Biochemist: A tyrosine beside an isoleucine on a helix stands out in this site, which also takes in several strands. The target is a bacterial thioredoxin domain-containing protein, and the binder is a nanobody.

Target sequence: MKVIKINSLWCPACLIMNNLLDKVKDKYALDIIDYDYDEDHEKIKIYNIGKILPVIIFLDNNNKEIKRIIGELKIKELTKILDNLERGF

Starting nanobody: QVKLQESGGGLVQPGESLTLSCAVSVRDSIPAIMGWYRQAPGKQREMVASILVGGSTAYLDSVKGRFTVSRDNTKNTVKLQMNSLKPEDTAIYYCNAEIIEGSKLYDYWGQGTQVTVSS

Computed backbone of the complex, before any changes:
Amino acid sequence: MKVIKINSLWCPACLIMNNLLDKVKDKYALDIIDYDYDEDHEKIKIYNIGKILPVIIFLDNNNKEIKRIIGELKIKELTKILDNLERGF
Amino acid sequence: QVKLQESGGGLVQPGESLTLSCAVSVRDSIPAIMGWYRQAPGKQREMVASILVGGSTAYLDSVKGRFTVSRDNTKNTVKLQMNSLKPEDTAIYYCNAEIIEGSKLYDYWGQGTQVTVSS
């Protein structure tokens, strides 16, 4: 499953979500593409990112957005979302 | 091999319109992002317009309302309709496609097409 992750070095919630995604990425076969909110500003304009980070965007096999998470979650909330997305695949 | 072929550039008068087109040759993939960048002499390349598979768009502020980007995901083509052209729009326009393979994003670029708006 392809995942776009928009985060920043100055973002504590981004560190938390990075750690959670690293723990589950192999189980759910996540292919994570990282953008930096500040360095990649022009490229990420297309995703209409607000001021709350991280933003985690799940794509289908045709690269269409199917789910977006804004901010940090607990592991249980994240795995519930991932289980639901896996059933659509 | 990924190949991008641009067309539609030229010389126009202020207030006139042009349509740029780009065909993206890619095997078994739909580019995640397609779009247009431009570079004027002595300036850095800047994003003009981009479009997602789902149809969401972004524009450079100075072209918003005048330019419209669209894509055909069946043919992997992207078009830029440029209306109300100004001398400030004079630049080489580059087609761009961003293709995701695994955990990597690959940027591909066309050779560029000249757009000149007479002053």

Numbering is sequential along each chain, with no antibody scheme. How do the two meet?

Structural biologist: All the structures and binding effects here are computed predictions, not laboratory measurements. In the binder's CDR2, Leu52 rests on that helical pair, target Ile46 and Tyr47, while Val53 lies against target Asn63 and Lys64. CDR1 also reaches target Asn63. In CDR3, Ile100 covers target Lys2 and Ile33, and binder Asp107 forms a salt bridge with target Lys43.

Biochemist: Call the best design so far the template. What do I100Y and G102R do to it?

Structural biologist: Their predicted effect is strongly negative. Binder Ile100 sits against the target's strands, and Gly102 grazes target Asp31 and Ile33. With both enlarged, the variant has no reliable placement. Crowding is plausible, but neither edit can be singled out.

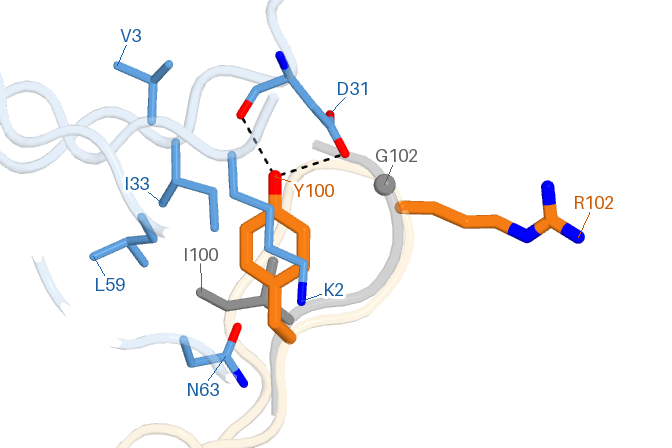
I100Y and G102R near target Lys2, Asp31 and Ile33, with old side chains gray, new ones orange and target residues blue. Each close-up shows one of several predicted models, with close polar atoms joined by dashes; the discussion ignores those that don't recur across predictions.

Biochemist: What about G54Q with D107Y?

Structural biologist: That pair is computed to be favorable and enters the template. Binder Gly54 has no steady partner, whereas glutamine reaches target Lys64. Binder Tyr107 gives up the salt bridge and only brushes target Tyr35 and Lys43. Elsewhere, binder Ser103 gains a hydrogen bond to the backbone of target Ile32, and binder Ile33 eases off target Tyr47. The new contacts may outweigh a salt bridge, which is often worth little when exposed to water.

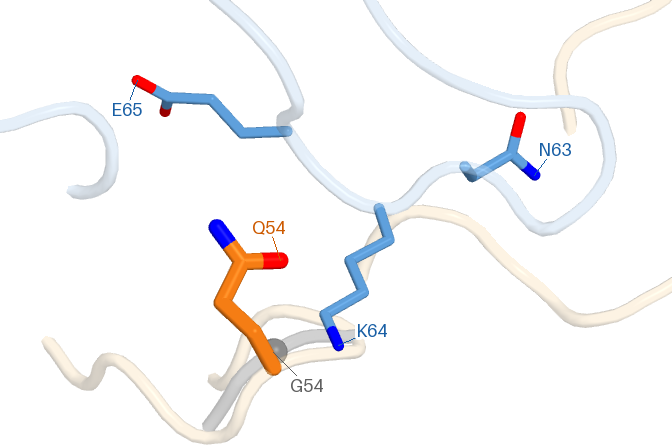
G54Q beside target Asn63, Lys64 and Glu65.

Biochemist: And S50N with Y59R?

Structural biologist: The predicted effect is about neutral, so the template stays. Binder position 50 skims target Ile46 with either small polar residue. Binder position 59 loses its backbone hydrogen bond to target Lys45, which suggests that bond is dispensable.

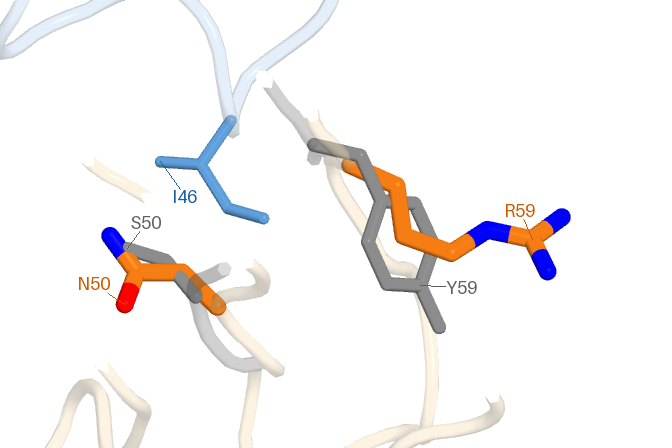
S50N and Y59R with target Ile46.

Biochemist: How does the variant with V53W and Y59D fare?

Structural biologist: It is computed to be highly unfavorable. Binder Val53 contacts both Asn63 and Lys64 of the target, but tryptophan keeps only the lysine. Binder Asp59 retains the backbone bond, and binder Ile33 gains contact with target Ile46. The bulky ring may fit poorly, though the added negative charge could also matter.

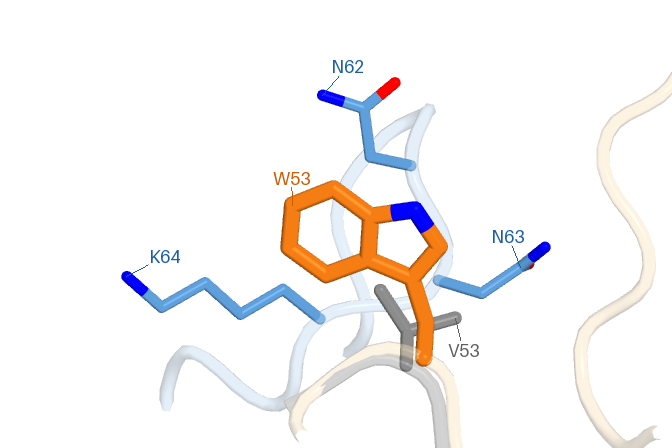
V53W beside target Asn62, Asn63 and Lys64.

Biochemist: Suppose Y59L comes with G102S.

Structural biologist: The predicted effect is strongly negative. Binder Leu59 keeps the backbone bond to target Lys45. Binder position 102 loses a faint touch on target Asp31, which gains a hydrogen bond from binder Ser103. These small shifts don't explain so large a drop.

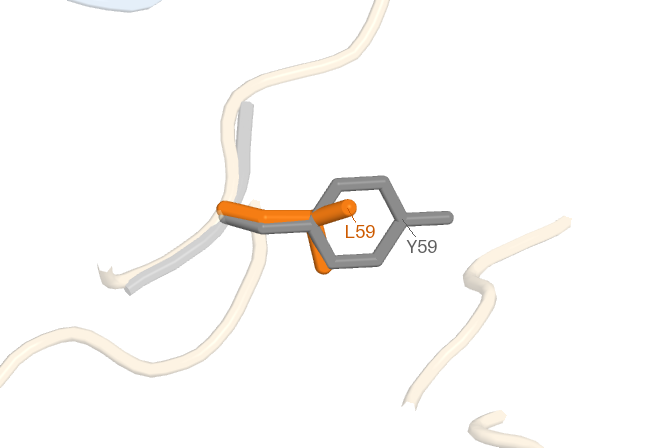
Y59L, with no target residue close enough to be drawn.

Biochemist: What happens with L52F and I100V?

Structural biologist: Together they are computed to be very unfavorable. Binder Leu52 normally lies on the target helix and Ile100 on the strands, but this variant finds no dependable pose. Phenylalanine adds a rigid ring and valine removes a carbon, so either patch could lose its fit while staying hydrophobic.

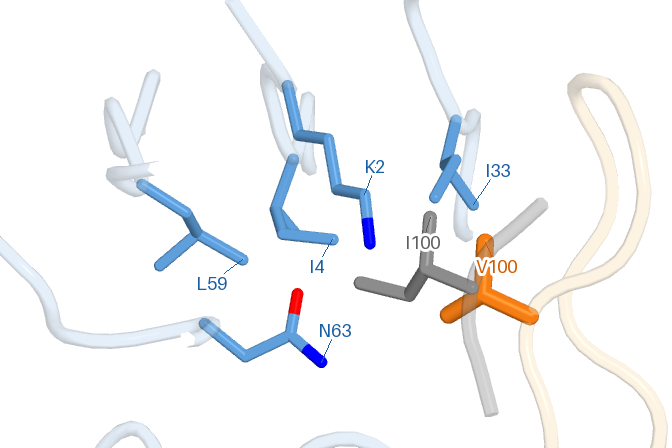
I100V near target Lys2, Ile4 and Ile33.

Biochemist: And A32T with I33F, in CDR1?

Structural biologist: A large negative effect is predicted. In the template, binder Ala32 meets target Asn63, and binder Ile33 lightly touches target Ile46 and Tyr47. The variant's placement is too uncertain to read contacts from. The branched polar threonine or the larger ring may be hard to accommodate.

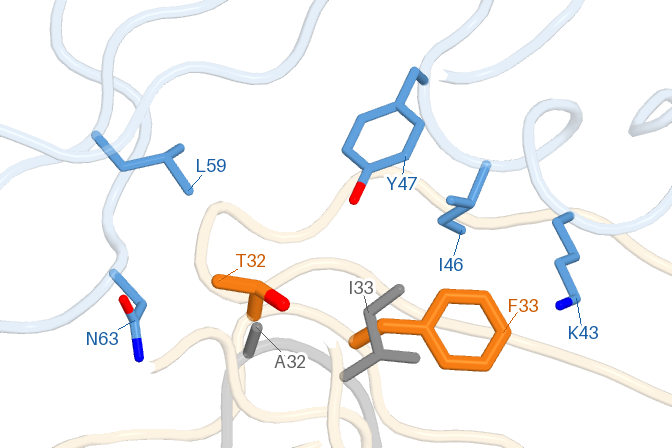
A32T and I33F near target Ile46, Tyr47 and Asn63.

Biochemist: What does S56M do alone?

Structural biologist: It is computed to be unfavorable. Serine and methionine both just graze target Ile46, so the contacts offer little explanation. Perhaps the longer, greasier side chain finds nowhere to bury itself.

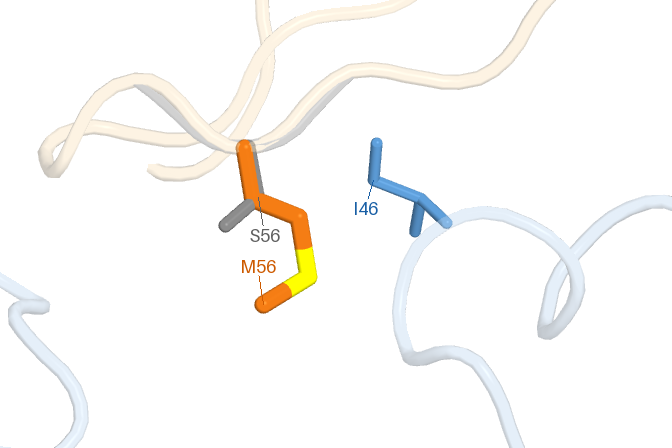
S56M beside target Ile46.

Biochemist: How about S50L and S103V?

Structural biologist: Their predicted effect is strongly negative. Binder Leu50 settles on target Ile46, binder Val103 meets target Asp31, and other binder residues gain contacts with target Tyr35 and Tyr47. However, valine lacks the hydroxyl of binder Ser103, and the bond to the backbone of target Ile32 disappears, as does binder Tyr59's bond to target Lys45. The extra packing may come at the price of a poorer overall fit.

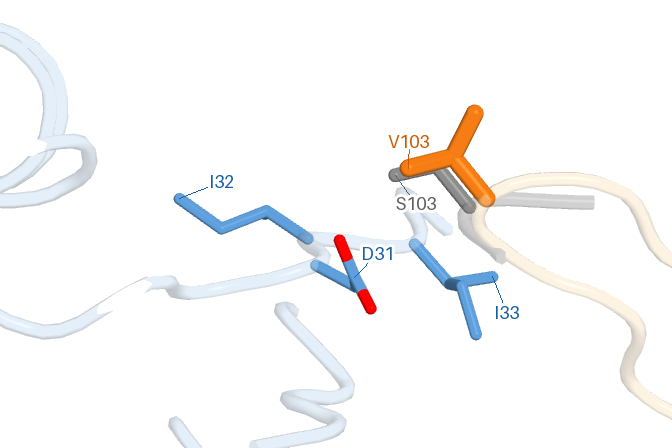
S103V beside target Asp31, Ile32 and Ile33.

Biochemist: And S50Y by itself?

Structural biologist: That edit is computed to be highly unfavorable. Binder Ser50 only skirts target Ile46, and with tyrosine there no convincing complex emerges. Given the asparagine and leucine variants, I infer that this position suits a small polar residue better than a bulky or hydrophobic one.

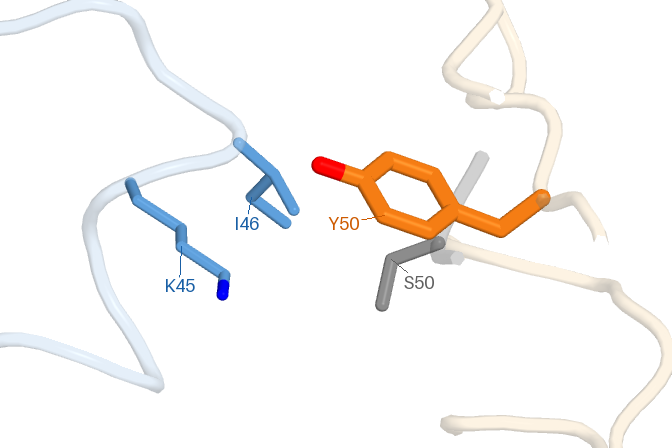
S50Y near target Lys45 and Ile46.

Biochemist: What comes of A32L?

Structural biologist: The predicted effect is positive, and Leu32 joins the template. Where alanine contacts just target Asn63, leucine lightly touches target Ile4, Tyr47 and Leu59 as well. Binder Ile33 and Tyr107 settle against target Ile46 and Lys43, respectively, although the hydrogen bonds from binder Tyr59 and Ser103 go. Leucine probably helps by reaching a hydrophobic patch that alanine is too short for.

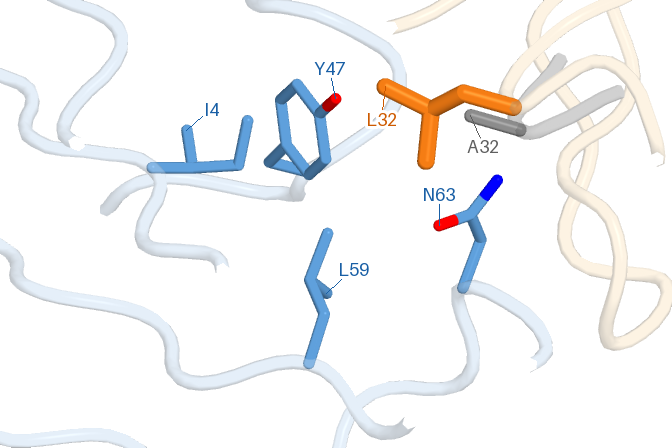
A32L among target Ile4, Tyr47, Leu59 and Asn63.

Biochemist: On that template, what do L52V and Q54Y give?

Structural biologist: A strongly negative predicted effect. The template has binder Leu52 on target Ile46 and Tyr47, and binder Gln54 on target Lys64, while the variant cannot be placed with confidence. Valine may fall short of the helix, but the tyrosine could contribute too.

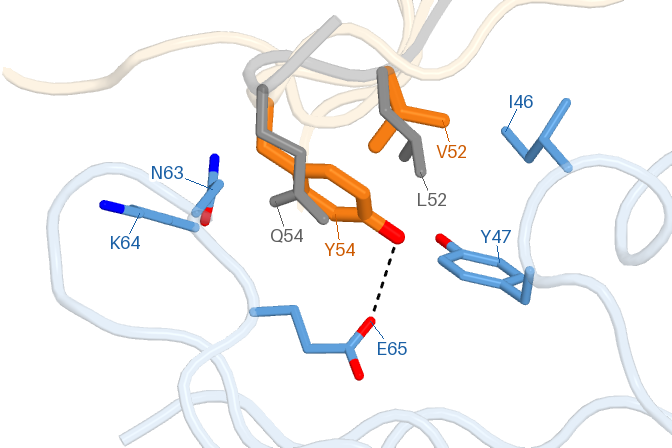
L52V and Q54Y near target Ile46, Tyr47 and Lys64.

Biochemist: What if L52V is paired with L105Y?

Structural biologist: This too is computed to be very unfavorable. Binder Leu105 brushes target Ile33 and Tyr35 beforehand, and no trustworthy pose remains afterward. Each variant that replaces binder Leu52 fares badly, which points to that leucine, though none changes it alone.

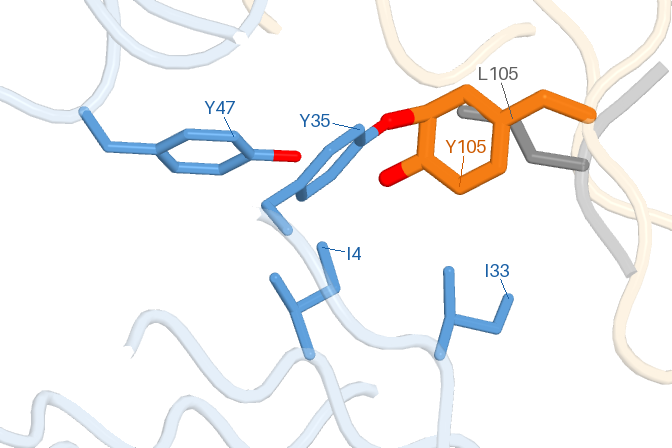
L105Y near target Ile4, Ile33, Tyr35 and Tyr47.

Biochemist: And L105V alone?

Structural biologist: It is computed to be roughly neutral and isn't kept. Valine sits more firmly on target Ile33 than leucine does, and binder Tyr59 regains its backbone bond. Those gains may be offset by losing the light touch on target Tyr35.

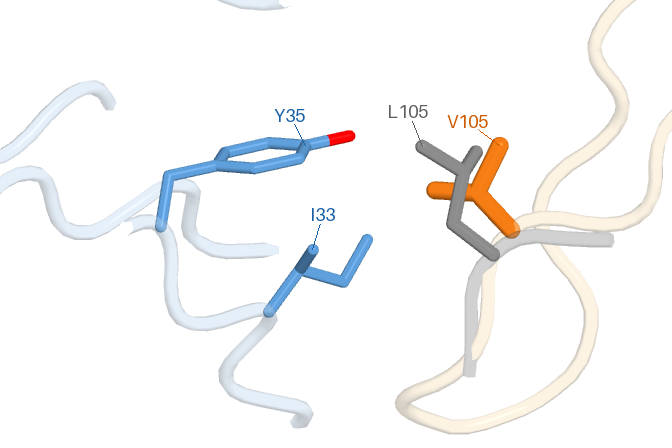
L105V beside target Ile33 and Tyr35.

Biochemist: What about I30L with E98R?

Structural biologist: The predicted effect is large and negative. Binder Ile30 bonds through its backbone to target Asn63, and binder Glu98 grazes target Tyr35, but the variant has no reliable pose. Reversing a charge near target Lys43 could be repulsive, or leucine could reshape CDR1.

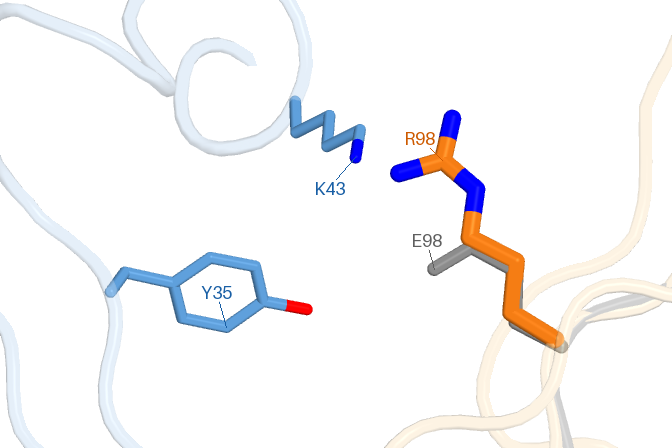
E98R near target Tyr35 and Lys43, with the variant laid onto the template's pose.

Biochemist: How do I100P and L105M turn out?

Structural biologist: They are computed to be favorable, and both go into the template. Binder Pro100 keeps target Lys2 but trades target Ile33 for Asn63, while flexible Met105 covers that isoleucine more fully than leucine does. Binder Leu32 now nestles against target Leu59, binder Tyr107 hydrogen-bonds to target Tyr35, and binder Tyr59's backbone bond returns, though binder Ile33 loses its packing on target Ile46. The edits may complement each other, and neither can take sole credit.

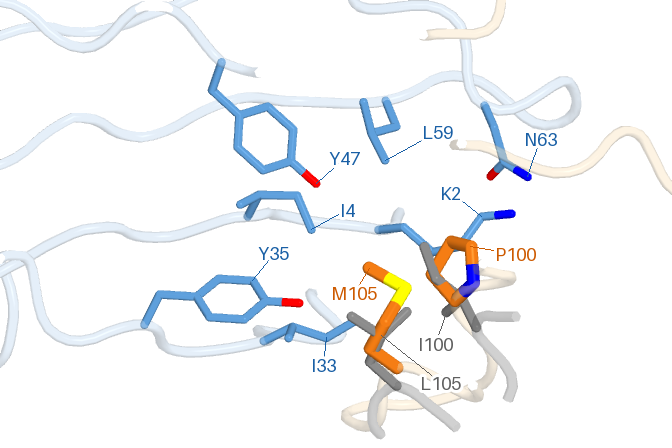
I100P and L105M near target Lys2, Ile33, Tyr35 and Asn63.

Biochemist: And V53A with Y107A?

Structural biologist: The predicted effect is essentially neutral, leaving the template unchanged. Binder Ala53 only skims target Asn62, Asn63 and Lys64, and binder Ala107 loses the bond to target Tyr35. Neither larger side chain seems essential, despite its contacts.

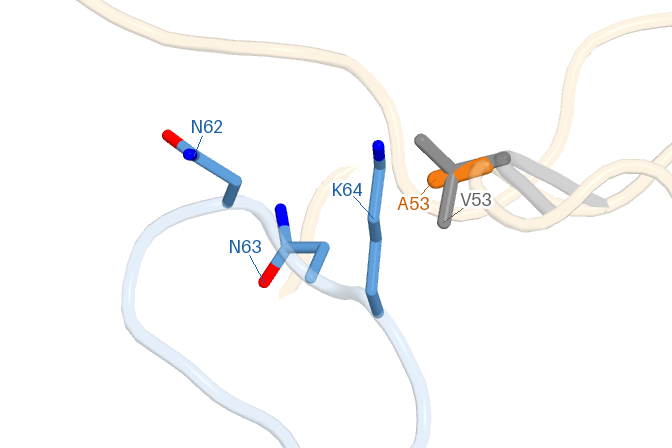
V53A beside target Asn62, Asn63 and Lys64.

Biochemist: Which design is best overall?

Structural biologist: The one carrying A32L, G54Q, I100P, L105M and D107Y. It is computed to be far more favorable than the start, with a confidently predicted interface.

Its sequence: QVKLQESGGGLVQPGESLTLSCAVSVRDSIPLIMGWYRQAPGKQREMVASILVQGSTAYLDSVKGRFTVSRDNTKNTVKLQMNSLKPEDTAIYYCNAEIPEGSKMYYYWGQGTQVTVSS

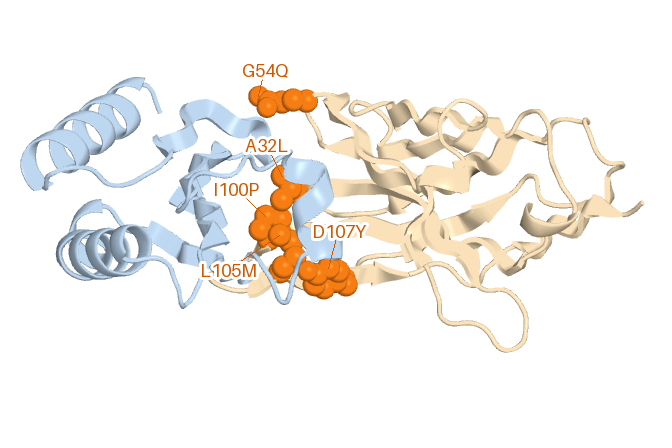
The whole final complex, with the target pale blue, the binder pale orange and side chains that differ from the start as orange spheres.

Biochemist: So what does this target want from a binder?

Structural biologist: The predictions favor medium-sized nonpolar side chains on its hydrophobic surfaces: binder Leu52 on target Ile46 and Tyr47, Leu32 reaching target Leu59, and the Pro100 and Met105 pair over target Lys2 and Ile33. Of these, only Leu32 has its benefit isolated.

Polar contacts complete the favored design. Binder Gln54 lies along target Lys64 and bonds to the backbone of target Glu65, binder Ile30's backbone bonds to target Asn63, and binder Asp61 forms a salt bridge with target Lys45. Binder positions 53 and 107 tolerate alanine.

The predictions also favor keeping binder positions 50 and 56 small and polar. With less certainty, because the edits come in pairs, they argue against replacing binder Leu52 or Gly102, reversing the charge at binder position 98, or putting aromatic rings at binder positions 33, 53, 54, 100 and 105.